# Designing a minibinder against a PilZ domain-containing protein

The starting design is a 70-residue minibinder that rests two helices and a strand against its target, a PilZ domain-containing protein from Alphaproteobacteria.

Starting design: QISEKEFKKALKAALDEALAEAKKRDPKVYRRYEREFERLGFYSDTEFDSKTGEARFPKFGLVVRWLKNQ

Target: MTTSSVKKGAEKIQSIREGLSYMRAHKRRTVVWPATFYVANFEFSSTLYDISLSGIRIKLPLPLANGTEASVKIRNKVQLKARVVWHAGEFLGLQFIDDADEVRDALGDMATGLY

The two are predicted to dock like this:
């Protein structure tokens, strides 16, 4: 393990920690919406249980490493890029890669009440 | 038509790749995932549709579709 590898690891952890703090600043809304998670050439269709302008919680029992990037389609309407920021049991927490304003515009009516 | 054998092989390969970093960083979490999926029959207990390339995994509440030629 070189100094470069240790430094890259620390920067990734700091970026994830910053992302979690950012997500806590946004109001979450509990929903039960269809969601499709895209990884490789596969669609994983499941359920979205909460949403904010910064991210979502979906039921997908895959212990993906924090920082894993993927796309998610919400209610078969809007596809957004996201990264894994946590997993617990059957759930993944995902942070949107786009900023809150871009997410609000993309979500349209689905963003009602989010700030 | 999409072969179920090819689907499962491709899906396993994709999941192995997607979980490679998780396995490296937290082998205990990865081993628990493997044991749980094996115990629940994730790869062996599927309802596969060869026309759509869609598989249902009832014990996980998941529907997975292969986008090979979509």

Binder Val63 and Arg65, in strand 3, make backbone hydrogen bonds with target Ser45 and Glu43, and binder Leu67 continues the pairing to target Asn41. Helix 1 covers target Phe42 and Phe44, then joins helix 2 along the target loop from Leu60 to Asn66.

All structures and binding effects here are model predictions, so experiments might show something different. Each variant is made from the best design so far, called the parent, and its edits are kept only if it is predicted to bind better.

1. What do Y33M, F42E and F60Q do together? Predicted binding is reduced. In helix 2, Met33 keeps the tyrosine's contacts with target Leu62 and Pro63, and binder position 42 stays off the interface. In a binder loop, Gln60 only grazes target Pro61, where phenylalanine packed. Losing that nonpolar contact may contribute, though no edit is tested alone.

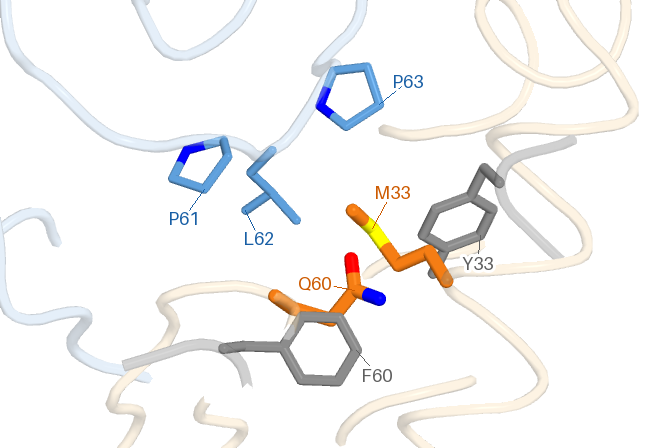
Y33M and F60Q are shown near target Pro61, Leu62 and Pro63, with the parent laid onto the new pose, old side chains gray, new ones orange and target residues blue. In every panel, a dashed line is a polar contact in that particular model; only those that persist from model to model count as bonds in the text.

2. How does a variant with F37L, L62I and R65I fare? It is predicted to bind far worse. Binder Leu37 loses the phenylalanine's hold on target Pro61 and Leu62, although binder Ile62 now reaches Pro61. Binder Ile65 keeps the backbone bond to target Glu43 but, being uncharged, cannot keep the salt bridge. Either loss could matter.

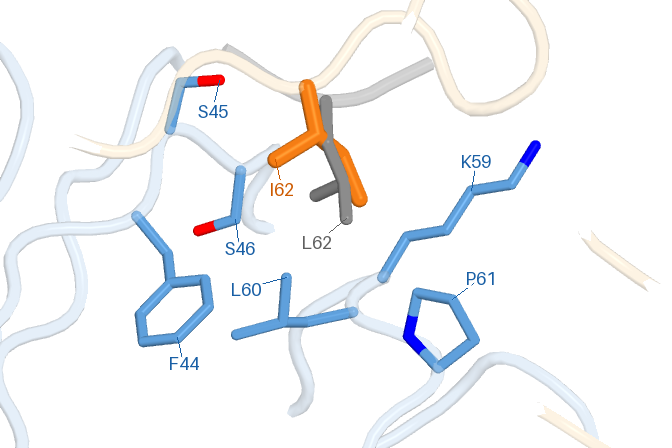
L62I is shown among target Phe44, Ser45, Leu60 and Pro61.

3. What follows from A14K, A22Q and K68E? The modelled interface deteriorates sharply. The two helix 1 alanines sat against target Phe42 and Ala65, whereas Lys14 merely brushes target Ala40 and Phe42, and Gln22 skims target His87. Binder position 68 loses a faint contact with target Asn41. Long polar side chains may fit poorly where the helix lies so close.

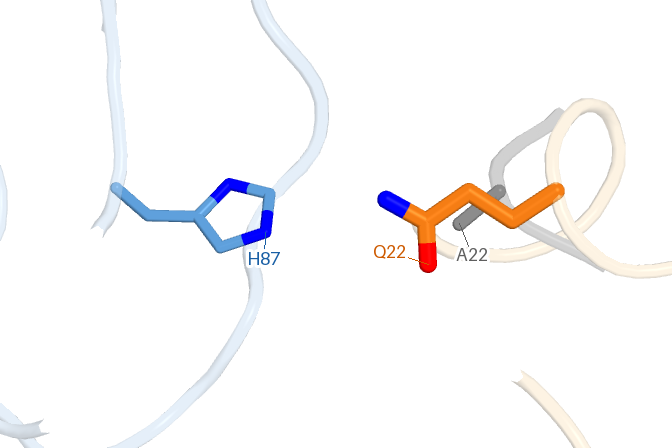
A22Q is shown beside target His87, with the parent laid onto the new pose.

4. Do A22L, V63F and V64L help or hurt? The variant is far less likely to bind, by the model. In the parent, Ala22 meets target Ala65, Val63 pairs with target Ser45, and Val64 lies against target Phe42 and Phe44. Larger side chains could crowd these sites, but the variant cannot be placed reliably, so its contacts are unknown.

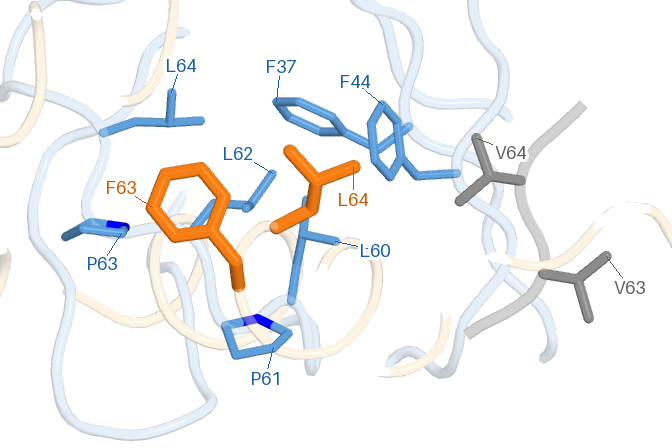
V64L and V63F are laid onto the parent's pose near target Phe44 and the loop from Leu60 to Leu64.

5. What happens with L11Y and L62M? Predicted binding is greatly reduced. The parent's Leu11 touches target Phe42 and Phe44, and its Leu62 touches target Leu60. A tyrosine hydroxyl might be costly to bury among nonpolar rings, but with no dependable pose and a second edit present, that remains a guess.

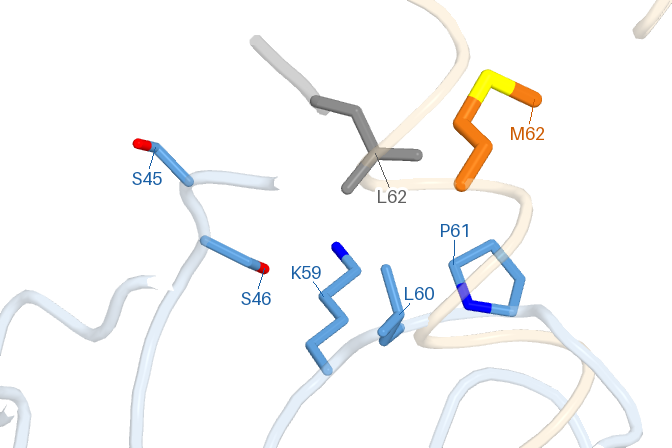
L62M is laid onto the parent's pose near target Ser45, Lys59, Leu60 and Pro61.

6. How do A14F and F37Y compare with the parent? Predicted binding is essentially unchanged, so the parent stays. Binder Phe14 reaches beyond target Phe42 to Val39, Ala40 and Phe44. Meanwhile binder Tyr37 has no lasting contact, and binder Leu15 trades target Phe44 and Leu62 for Pro63. The gains and losses may cancel.

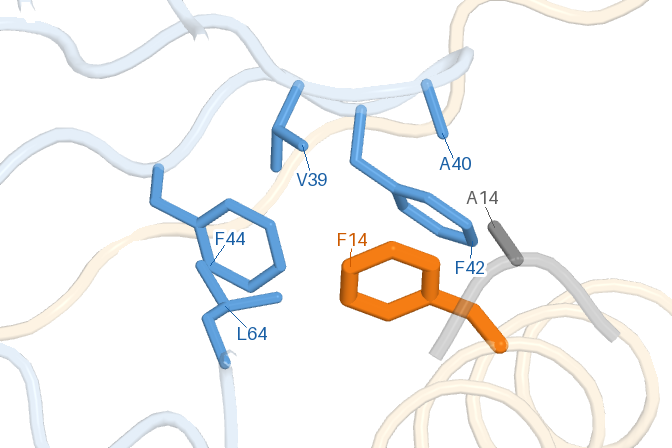
A14F is shown with target Val39, Ala40, Phe42 and Phe44.

7. What is the effect of A10V, L15Y and L67E? The variant performs about like the parent in silico and is set aside. Binder Val10 still meets target Phe42, while position 15 moves from target Phe44 and Leu62 to Pro63. Binder Glu67 keeps the backbone bond to target Asn41, but leaves target Tyr38 and brings a like charge near target Glu43. A new hydrogen bond from binder Tyr33 to target His87 may compensate.

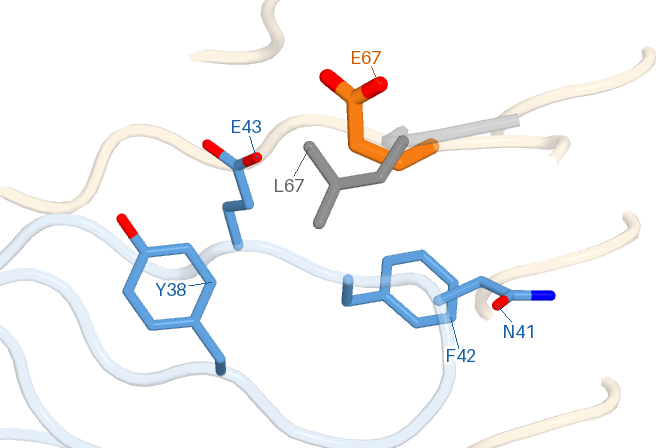
L67E is shown with target Tyr38, Asn41, Phe42 and Glu43.

8. Where do L11G, E21Y and A22K lead? The variant underperforms badly in silico. These helix 1 edits replace the leucine on target Phe42 and Phe44 and both residues on target Ala65. Glycine offers no side chain for packing and tends to destabilize helices, a plausible cost, but there is no trustworthy pose to check it against.

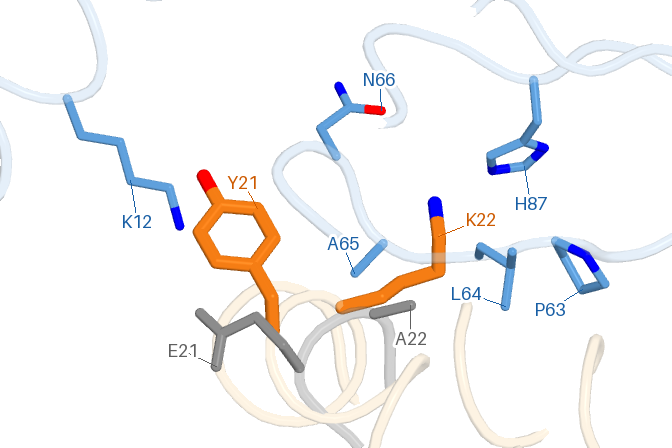
A22K and E21Y are shown with target Lys12, Ala65, Asn66 and His87.

9. What about E21K, A22I and F60L? This variant is predicted to bind worse. Binder Ile22 stays against target Ala65, but Lys21 lets go of it, and binder Leu60 hardly reaches target Pro61. As with F60Q, removing the ring loosens this contact, which may explain part of the decline.

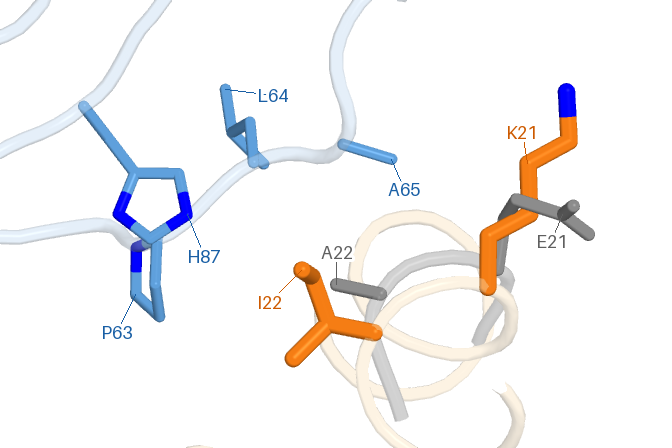
A22I and E21K are shown near target Pro63, Leu64, Ala65 and His87.

10. How does the interface respond to R25L, L62I and V63W? It deteriorates greatly in the model. Binder Trp63 keeps the strand pairing and adds packing against target Glu43 and Ser45, and binder Ile62 remains on target Leu60. However, Leu25 loses the arginine's hydrogen bond to the backbone of target Asn66, and binder Glu21 and Ala22 leave target Ala65. Releasing this end of helix 1 may outweigh the added packing.

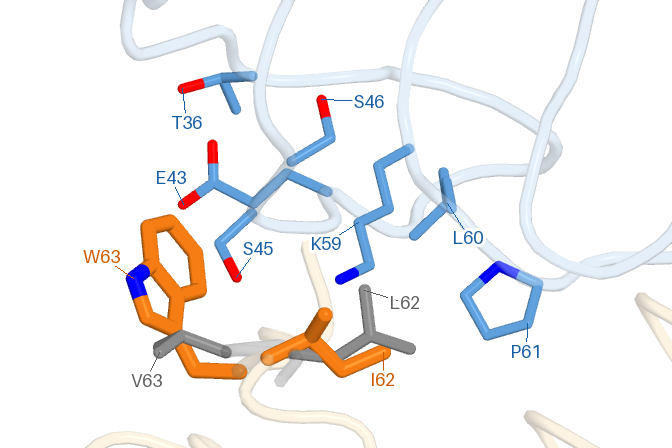
V63W and L62I are shown with target Glu43, Ser45, Leu60 and Pro61.

11. What comes of F7L and L19F, both in helix 1? The variant is much less likely to bind, by the model. Binder Leu7 retains only a glancing contact with target Phe42, while Phe19 meets target Pro63 and Leu64 just as leucine did. Lost ring-to-ring packing is a possible cause, though the contacts change little for so large a drop.

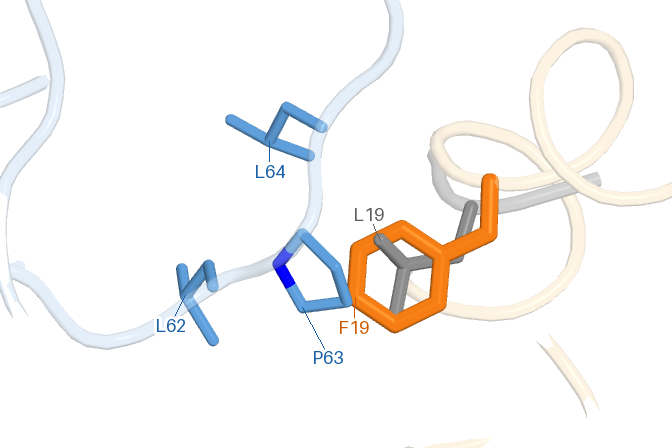
L19F is shown beside target Leu62, Pro63 and Leu64.

12. How do F37R, V64F and L67T turn out? The variant underperforms in silico. Binder Phe64 still lies on target Phe42 and Phe44, and Thr67 adds a hydrogen bond to target Asn41 while leaving target Tyr38. Binder Arg37 gives up target Pro61 and Leu62, a nonpolar surface that probably suits a charged side chain poorly.

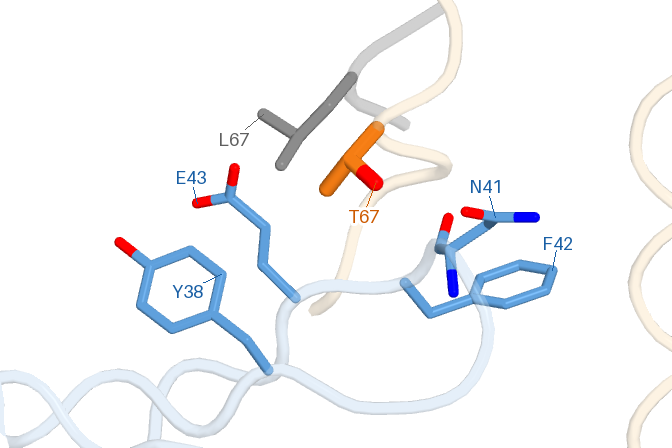
L67T is shown with target Tyr38, Asn41, Phe42 and Glu43.

13. What do L11F and E36I bring? Predicted binding is improved, and both edits pass into the new parent. Binder Phe11 meets target Phe42 and Phe44 as leucine did, perhaps fitting their rings better. Position 36 in helix 2 has no stable contact before or after, though an indirect effect is possible. Helix 1 also gains contacts with target Pro63, but it does so in variant 6 without a net benefit.

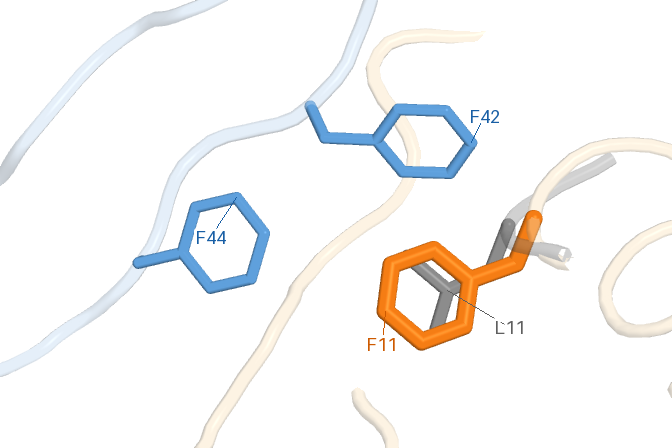
L11F is shown with target Phe42 and Phe44.

14. Do E4V and V63T change the picture? The variant is predicted to bind far worse. Binder position 4 remains off the interface, and Thr63 keeps the valine's backbone bond and packing with target Ser45. Binder Leu15 and Ala18 lose target Pro63, but contacts at the edited sites do not explain the result.

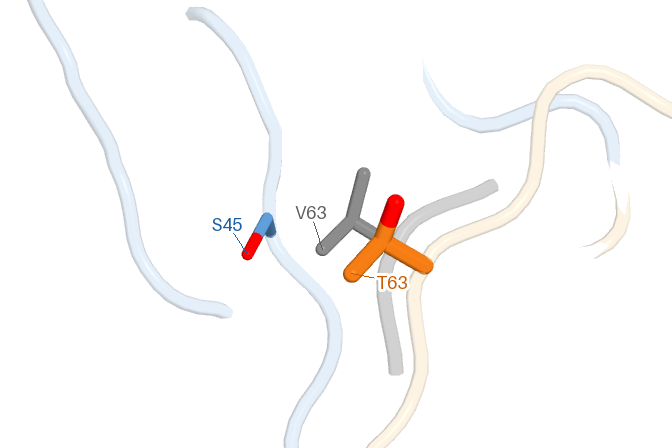
V63T is shown beside target Ser45.

15. What results from A18Q, R25Q and F37Y? The modelled interface improves, and this variant becomes the parent. Where binder Ala18 touched target Pro63, Gln18 lies against target Leu64 and hydrogen-bonds to the target's Thr68 and Ala65 backbone. Gln25 bonds to the backbone of target Asn66, which the arginine no longer held. Tyr37 keeps target Pro63, bonds to its backbone and adds target Leu62. These side chains seem to satisfy the loop's exposed polar groups. Since Tyr37 lacks such contacts in variant 6, its role probably depends on its neighbors.

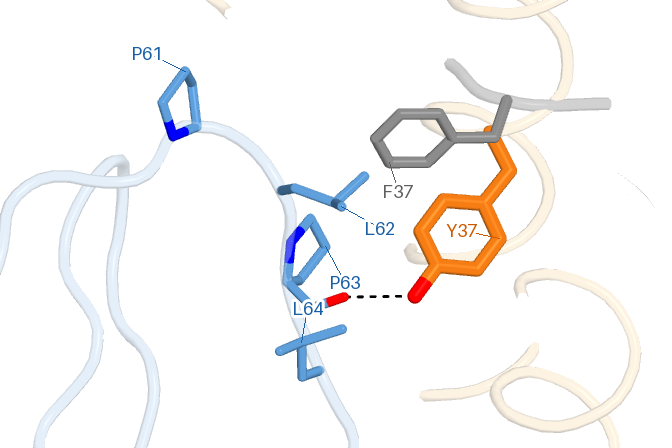
F37Y is shown with target Pro61, Leu62, Pro63 and Leu64.

16. How does the design fare with Q18L, V29I and R32Y? Predicted binding is reduced, and the edits are dropped. Binder Leu18 still touches target Leu64 but cannot make the glutamine's hydrogen bonds. In helix 2, Ile29 settles against target His87, while Tyr32 loses the arginine's hydrogen bond to it. The added packing apparently does not make up for the lost polar contacts.

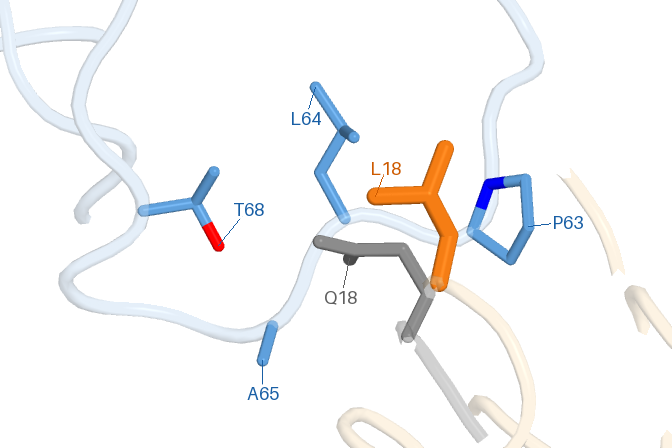
Q18L is shown with target Pro63, Leu64, Ala65 and Thr68.

The best design overall is variant 15, which carries L11F, A18Q, R25Q, E36I and F37Y. It is predicted to bind better than the starting design, and its interface is modelled with confidence.

Final design: QISEKEFKKAFKAALDEQLAEAKKQDPKVYRRYERIYERLGFYSDTEFDSKTGEARFPKFGLVVRWLKNQ

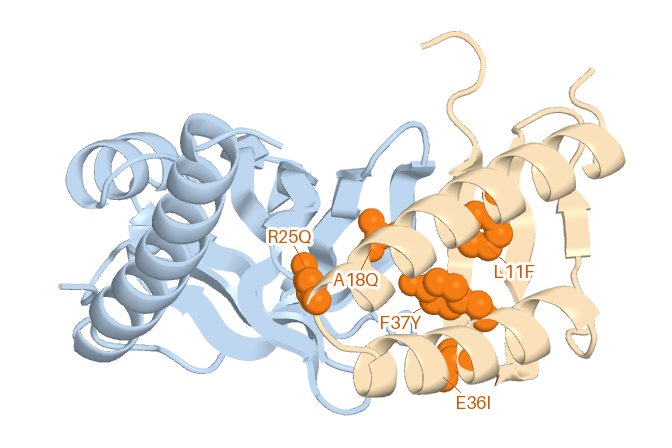
The final complex is shown with the target pale blue, the binder pale orange and the side chains that differ from the start as orange spheres.

The predictions favor a binder with three features, each inferred from edits made in combination. The first is strand pairing, with binder Val63, Arg65 and Leu67 bonded through their backbones to target Ser45, Glu43 and Asn41, and the arginine's positive charge meeting Glu43. The second is a nonpolar cover for target Phe42 and Phe44, built from phenylalanines at binder positions 7 and 11 and the compact Ala14 and Val64. The third is a mixed surface for the target loop from Leu60 to Asn66: binder Leu15 and Leu62 supply packing, Gln18, Gln25, Tyr33 and Tyr37 hydrogen-bond to the loop's backbone, and binder Arg32 reaches nearby target His87.

The predictions disfavor variants that enlarge binder Ala22, replace Val63 or Leu62, remove the ring at position 7 or 60, put a positive charge at 14 or 37, or exchange the polar side chains at 18, 25 or 65 for nonpolar ones.